# Nanobody design against a bacterial DUF615 protein

The target is a bacterial DUF615 domain-containing protein, and the sequence used here may cover just one domain of it. The binding site combines helical surface with adjoining loops, where hydrophobic side chains lie close to acidic ones.

Target sequence: MISKPEGKTCKMDTDYKSRTQKKNEDKALQSLGEQLVTLSSGQLLTMGLPDELLSAIELVRKIKSHSARRRQIQYIGVLMRQIDPQEIETSLNRIRSGGIRK

The binder is a 125-residue nanobody (VHH), numbered sequentially along its chain rather than by an antibody scheme.

Starting sequence: QVQLQESGGGLVQPGGSLRLSCAASGFTSSIKTMGWFRQAPGKEREFVAASDWDGSRTNYADSVKGRFTISTDNAKNTVYLQMNSLNSGDTAVYYCAASEKILLIPYDESKYDYWGQGTQVTVSS

The predicted pose of the binder on its target:
Amino acid sequence: MISKPEGKTCKMDTDYKSRTQKKNEDKALQSLGEQLVTLSSGQLLTMGLPDELLSAIELVRKIKSHSARRRQIQYIGVLMRQIDPQEIETSLNRIRSGGIRK
Amino acid sequence: QVQLQESGGGLVQPGGSLRLSCAASGFTSSIKTMGWFRQAPGKEREFVAASDWDGSRTNYADSVKGRFTISTDNAKNTVYLQMNSLNSGDTAVYYCAASEKILLIPYDESKYDYWGQGTQVTVSS
């Protein structure tokens, strides 16, 4: 079926690839979660994260089991689905450039 | 899909209080953030306050901190703005807004998907 944006509402590529697109989005969220885990508590507080997400990230530091740590990071990714990932990426880029202040 | 209706605006004396309500209807299960914005005549619309839908996080503009309180009642699909110690700088049309995402940057009005029509608040002696 040829894709066509009829009535400005449908994208056949989006419909056809939604399962694959969801997998890619989930992997991207997990990668972002892994990056958040590397931040200090002070850095995390500058991001204004929801309390549940902040607590989940902080807990990773106390987990010694590789499998439990992996599951916690996956849980972090689930929590992040409710947030615009662009806002997270913007905050990470600001923190990583070392300049919250000029 | 989501409709927002503000109420509770009116005329109030300086130092007075007023409580705004915003009732959400339609597909309200999609809402993750509620916010209040205001626009005075001849000014750009500005952020006032925002809350996660479950009430767990709130944010306020500096100009209203300590005077205004945002709260939610999920059973009634309603968000409130309690405004105390009002002054002439608070005179504006107040707009309710909603987002389908939890917002890290709640003062960015481009992140809100739904808007009410506004309710007038006038502070005059």

All structures and binding outcomes here are computational estimates, and none has been measured. Each mutant is built on and compared with the parent, meaning the best design up to that point.

## The CDR3 contact surface

At the start, the binder's CDR3 lies across target Pro50 and the stretch from Arg81 to Ile88. Binder Lys32 in CDR1 touches target Gln82, and binder Arg57 in CDR2 reaches the target's Gly48 loop.

For the I102V+L104F mutant, the predicted binding affinity declines sharply. In the parent, binder Ile102 rests against target Pro50, Gln82 and Ile83, while binder Leu104 nestles among target Leu49, Ile83, Glu87 and Ile88. The mutant cannot be placed reliably. Shortening one side chain and enlarging the other may spoil the fit to this largely hydrophobic patch.

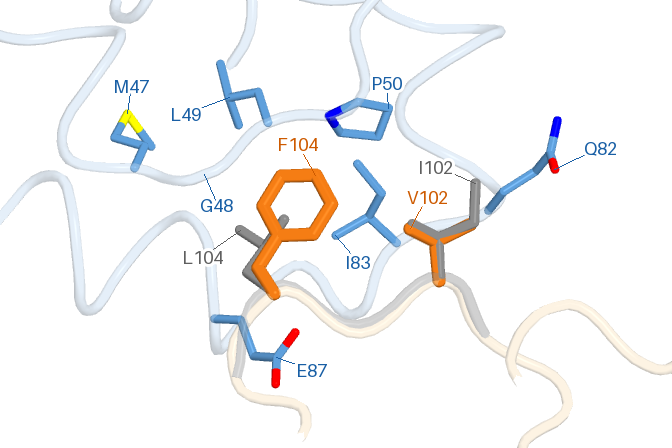
I102V+L104F is overlaid on the parent's pose near target Leu49, Pro50, Gln82 and Ile83, with old side chains gray, new ones orange and target residues blue. Only one of the repeated predictions is pictured each time, with dashes for its possible hydrogen bonds; a bond that most other predictions lack is treated as absent in the text.

Our model estimates that I105Y+E109Q boosts binding. Binder Ile105 contacts only target Glu87. Tyr105 keeps that contact and its backbone hydrogen bond, extends along the helix to Thr90 and Arg94, and hydrogen-bonds to Ser91. Binder position 109 has no lasting contact before or after, so the tyrosine is the likelier cause, though it is not tested alone. Both mutations are carried forward.

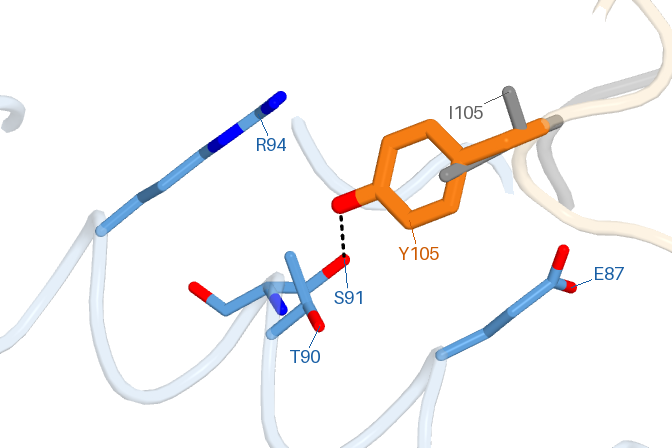
I105Y is shown with target Glu87, Thr90, Ser91 and Arg94.

The interaction between the target and the L104V+K111R mutant is predicted to suffer greatly. No dependable pose emerges. Valine may be too short for the patch that binder Leu104 covers, and arginine, though still positive, could alter the geometry of binder Lys111's salt bridge to target Asp84.

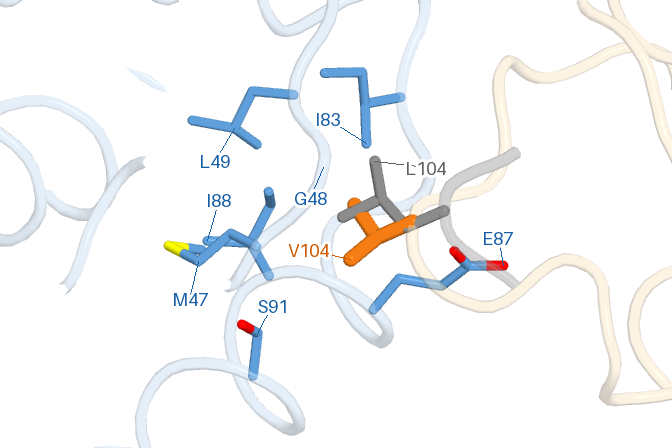
L104V is shown with target Leu49, Ile83, Glu87 and Ile88.

For the K32I+I102T mutant, the expected affinity drops steeply. Both binder positions touch target Gln82 in the parent, and the mutant's placement is uncertain. Threonine brings a hydroxyl to the nonpolar surface of target Pro50 and Ile83, while isoleucine removes a flexible, charged neighbor of Gln82. Either could be costly.

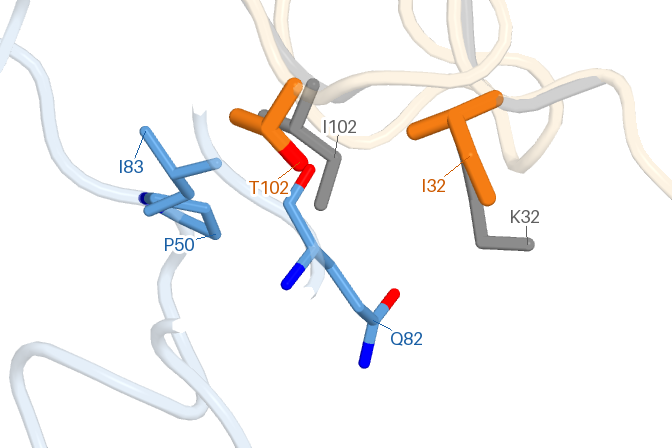
K32I+I102T is overlaid on the parent's pose beside target Pro50, Gln82 and Ile83.

## CDR2 at the Gly48 loop, with its CDR1 and CDR3 neighbors

Our model estimates that K32R+D52R+R57G strengthens binding. The hydrogen bond to the backbone of target Gly48 passes from binder Arg57 to the new Arg52, where aspartate had no stable contact. Arginine's long reach and hydrogen-bond donors suit an exposed backbone carbonyl. Binder Arg32 only grazes target Gln82, and binder Ile102 loses touch with target Ile83, so the contacts do not fully explain the gain. All three mutations enter the parent.

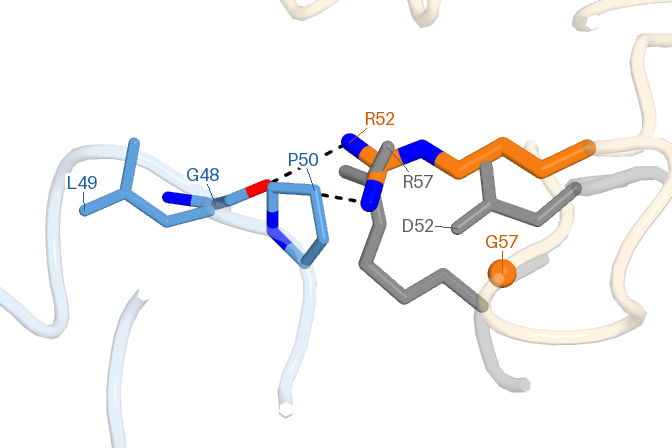
D52R+R57G is shown with target Gly48, Leu49 and Pro50.

The interaction with the R52N+L104M+Y107R mutant is predicted to weaken severely. The model finds no convincing arrangement for it. Asparagine is probably too short to reach target Gly48, and methionine replaces the branched shape of binder Leu104. Binder Tyr107 only brushes target Arg94, but an arginine there could bring like charges together.

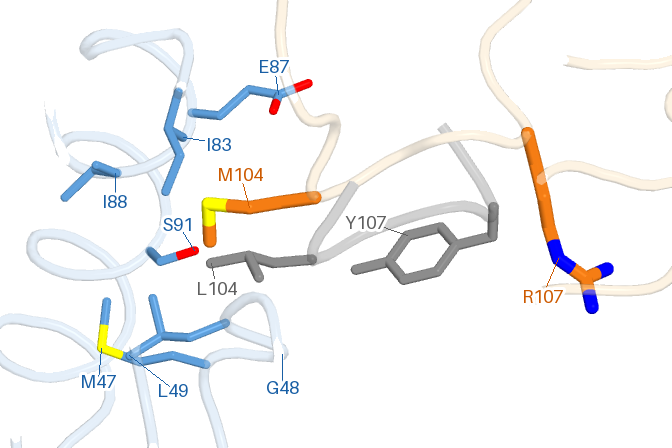
L104M+Y107R is shown with target Leu49, Ile83, Glu87, Ile88 and Ser91.

For the R32S+Y105P mutant, the computed affinity falls a long way. Its pose is unresolved. Binder Arg32 has little contact to lose, whereas proline at 105 removes the ring and hydroxyl that meet target Thr90 and Ser91. Proline also lacks a backbone NH, which may disrupt the hydrogen bond to target Glu87.

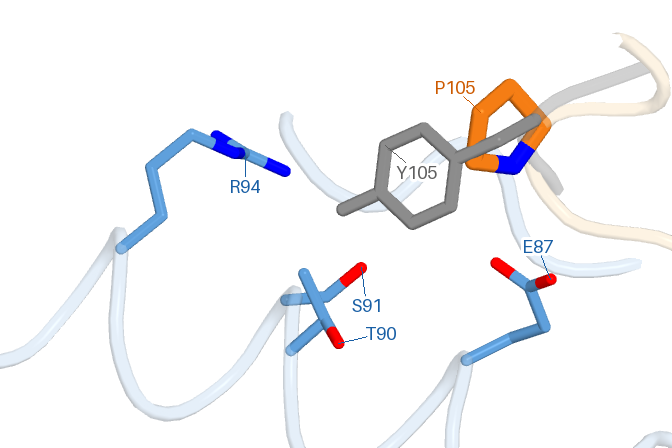
Y105P is shown with target Glu87, Thr90, Ser91 and Arg94.

Our model estimates that R52S+Y105W greatly diminishes binding. Binder Ser52 does not reach target Gly48. Binder Trp105 still lies against target Glu87 and Thr90 but loses the Ser91 hydrogen bond and the Arg94 contact. Although binder Ile102 regains target Ile83, extra nonpolar contact apparently cannot replace the polar links.

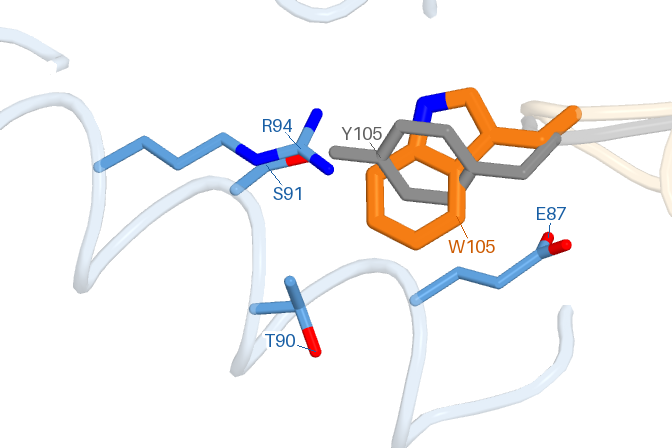
Y105W is shown with target Glu87, Thr90, Ser91 and Arg94.

The interaction between the target and the R52K+I102V mutant is predicted to suffer. Binder Val102 retains isoleucine's contacts with target Pro50 and Gln82, including the backbone hydrogen bond. Binder Lys52 keeps the charge but only skims target Gly48. This suggests that arginine's guanidinium group matters, although the smaller valine may also contribute.

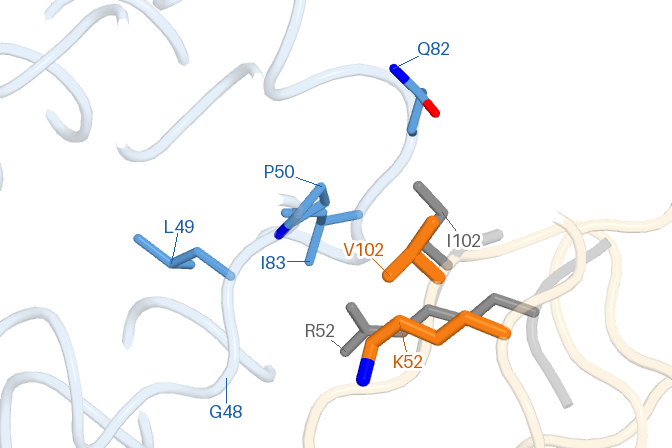
R52K+I102V is shown with target Gly48, Leu49, Pro50, Gln82 and Ile83.

## CDR3 along Arg81 to Arg94

For the K101L+Y105A mutant, the predicted affinity declines markedly. Binder Leu101 touches target Gln82, Ile83 and Asp84 but cannot make lysine's hydrogen bond to the Arg81 backbone. Binder Ala105 keeps only its backbone bond to target Glu87, and binder Lys111 loses contact with that glutamate. Both mutations remove hydrogen-bonding side chains, a plausible reason for the decline.

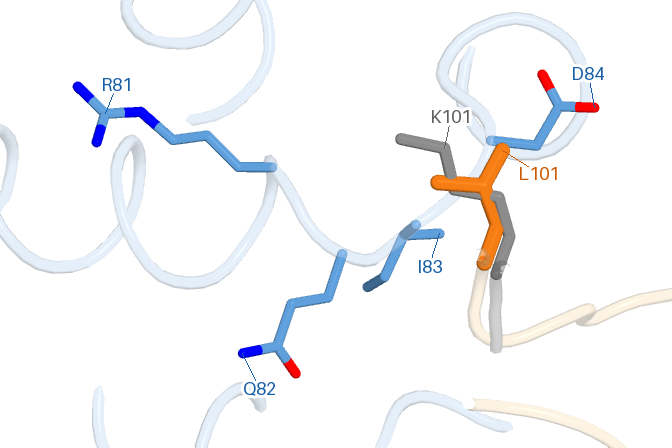
K101L is shown with target Arg81, Gln82, Ile83 and Asp84.

Our model estimates that R52K+Y105R+Y107M reduces binding substantially. The nanobody shifts on the target, and neither its Lys52 nor its Met107 holds a contact. Binder Arg105 retains only the backbone bond to target Glu87. A flexible cation seems a poor substitute for a ring on this helix, perhaps because target Arg94 is nearby.

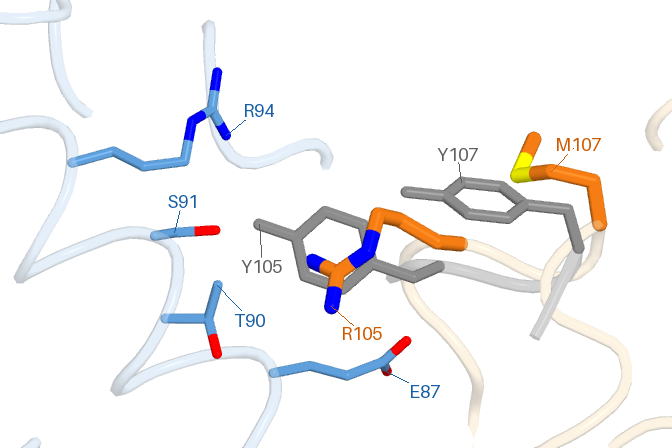
Y105R+Y107M is shown with target Glu87, Thr90, Ser91 and Arg94.

The interaction with the I102F+L104F mutant is expected to suffer badly. Both binder phenylalanines keep the earlier contacts, and Phe104 adds target Pro50, while binder Lys111 loses a hydrogen bond to target Gln86. These changes hardly account for so large a drop. The rings may crowd a surface better matched to aliphatic side chains.

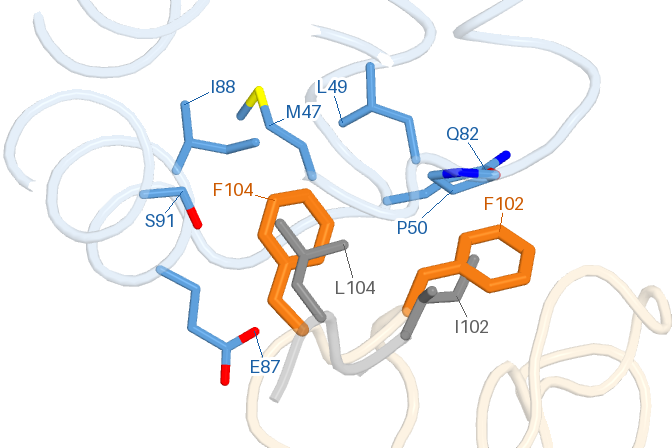
I102F+L104F is shown with target Leu49, Pro50, Gln82, Glu87 and Ile88.

For the Y105D+K111R mutant, the modelled affinity is far lower. Binder Arg111 forms salt bridges with both target Asp84 and Glu87 but gives up lysine's hydrogen bond to Gln86. Binder Asp105 loses all of tyrosine's side-chain contacts and puts a negative charge near target Glu87. The added salt bridge apparently does not compensate.

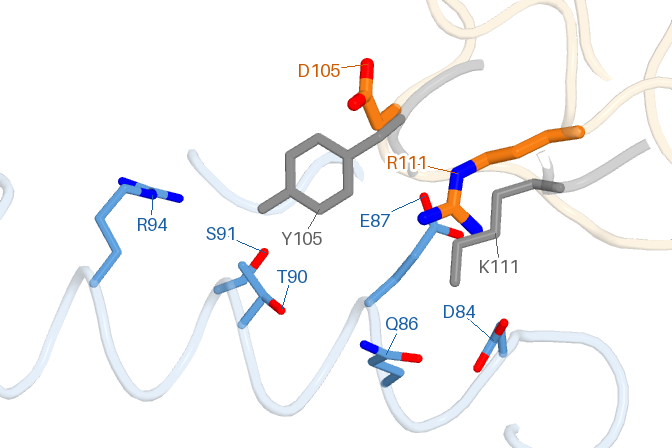
Y105D+K111R is shown with target Asp84, Gln86, Glu87, Thr90, Ser91 and Arg94.

Our model estimates that K101S+L104F sharply diminishes binding. No trustworthy pose is available. Serine probably cannot span the distance from binder position 101 to the target's Arg81 backbone, and it offers little surface to Gln82 and Ile83. Phenylalanine again adds bulk at binder position 104.

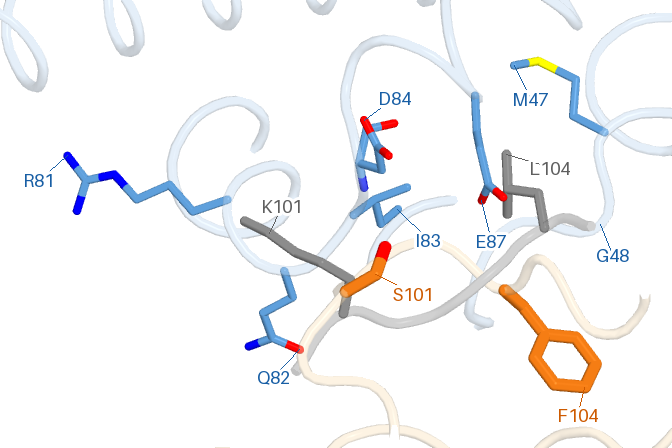
K101S+L104F is overlaid on the parent's pose near target Arg81, Gln82, Ile83 and Glu87.

The interaction between the target and the R32T+L104F+Y105N mutant is predicted to deteriorate heavily. Its binding mode is unclear. Binder Arg32 is marginal in this parent, so suspicion falls on the CDR3 mutations: a larger side chain faces target Ile83 and Ile88, and asparagine likely falls short of target Ser91.

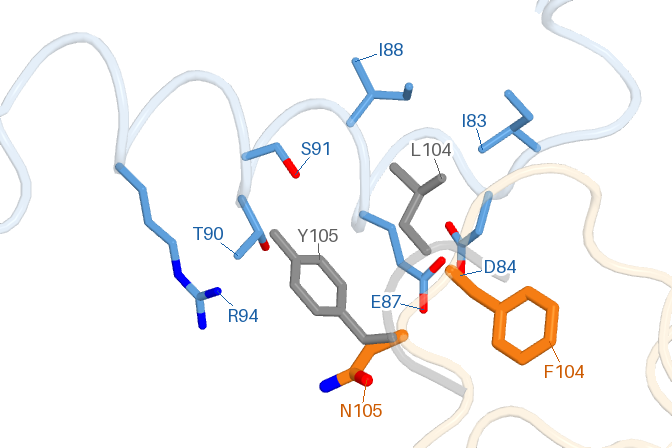
L104F+Y105N is overlaid on the parent's pose near target Ile83, Glu87, Ile88, Thr90 and Ser91.

## The rim and the polar contacts around Glu87

For the G57R+L103N mutant, the predicted binding affinity improves. The restored binder Arg57 only brushes target Gly48, and binder Asn103 is as peripheral to target Glu87 as leucine was. The visible gain is elsewhere: binder Arg32 now settles against target Gln82 and hydrogen-bonds to it. The effect may be indirect, and the contacts do not show which mutation causes it. This mutant becomes the parent.

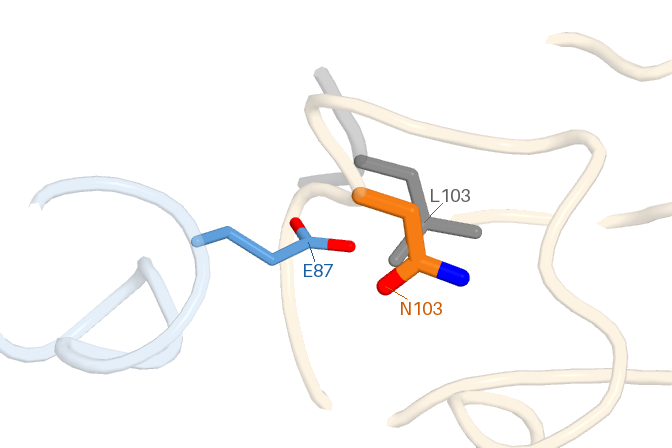
L103N is shown beside target Glu87.

Our model estimates that N103S+Y105F weakens binding considerably. Binder Ser103 stays peripheral. Binder Phe105 still covers target Glu87 and Thr90 but lacks the hydroxyl that bonds to Ser91. Binder Lys111 trades its links to target Asp84 and Gln86 for a salt bridge with Glu87, and binder Arg32 fits less closely against target Gln82. The hydroxyl may help hold the whole loop in register, though the mutation at 103 cannot be excluded.

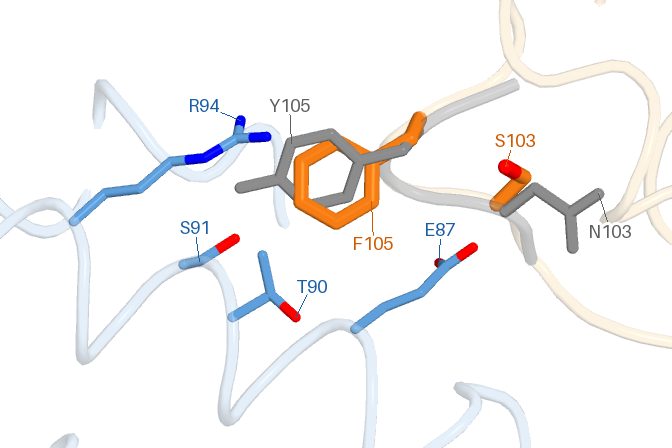
N103S+Y105F is shown with target Glu87, Thr90, Ser91 and Arg94.

The interaction with the K101R+Y105N+K111I mutant is predicted to suffer greatly. The model cannot settle on a pose. Isoleucine at binder position 111 can form neither the salt bridge to target Asp84 nor the hydrogen bond to Gln86, and asparagine removes the ring at 105. These likely losses obscure whether arginine is acceptable at 101.

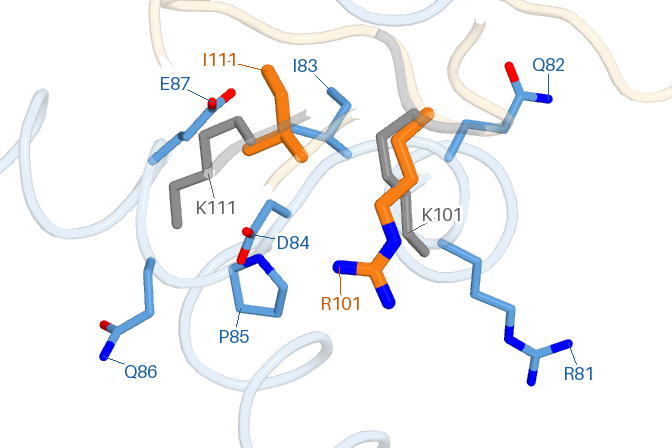
K101R+K111I is shown with target Arg81, Gln82, Asp84, Gln86 and Glu87.

For the Y105E+K111H mutant, the expected affinity declines steeply. Its position on the target is uncertain. Binder Glu105 would bring a negative charge toward target Glu87, while binder His111, shorter than lysine and mostly neutral, is a poor partner for target Asp84. Together they probably upset the charge balance of this acidic patch.

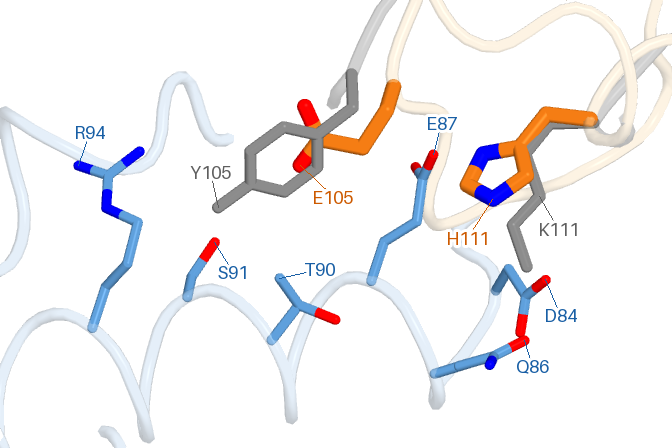
Y105E+K111H is overlaid on the parent's pose near target Asp84, Gln86, Glu87 and Ser91.

## The resulting interface

The best design overall is the G57R+L103N mutant. It differs from the start by K32R+D52R+L103N+I105Y+E109Q, with binder position 57 back to arginine. It is predicted to bind far better than the starting nanobody, and its interface is modelled with confidence.

Final sequence: QVQLQESGGGLVQPGGSLRLSCAASGFTSSIRTMGWFRQAPGKEREFVAASRWDGSRTNYADSVKGRFTISTDNAKNTVYLQMNSLNSGDTAVYYCAASEKINLYPYDQSKYDYWGQGTQVTVSS

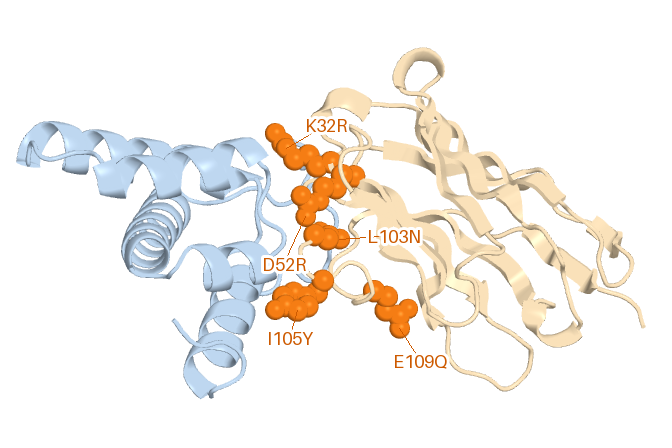
The final complex is shown with the target in pale blue, the binder in pale orange and side chains that differ from the start as orange spheres.

## What this target wants from a binder

Every mutant combines mutations, so preferences at individual positions are inferences. At the center, the predictions favor medium-sized, branched aliphatic side chains: binder Ile102 against target Pro50 and Gln82, and binder Leu104 against target Leu49, Ile83 and Glu87. Their backbones also hydrogen-bond to Gln82 and Glu87, respectively. At binder position 105 the preference is tyrosine, whose ring covers target Glu87 and Thr90 while its hydroxyl reaches Ser91.

Around this core, the predictions favor long, basic side chains that donate hydrogen bonds. Binder Lys101 engages the target's Arg81 backbone, Lys111 engages target Asp84, Gln86 and Glu87, Arg52 reaches the target's Gly48 backbone, and Arg32 meets target Gln82. Binder positions 57, 103 and 109 make little direct contact and appear to allow more variety.

The predictions argue against shrinking or enlarging the side chains at binder positions 102 and 104, replacing Tyr105 even with another aromatic, and putting acidic residues near target Glu87. They also discourage short or nonpolar replacements for the basic residues, and give no support to treating lysine and arginine as interchangeable at binder positions 52 and 111.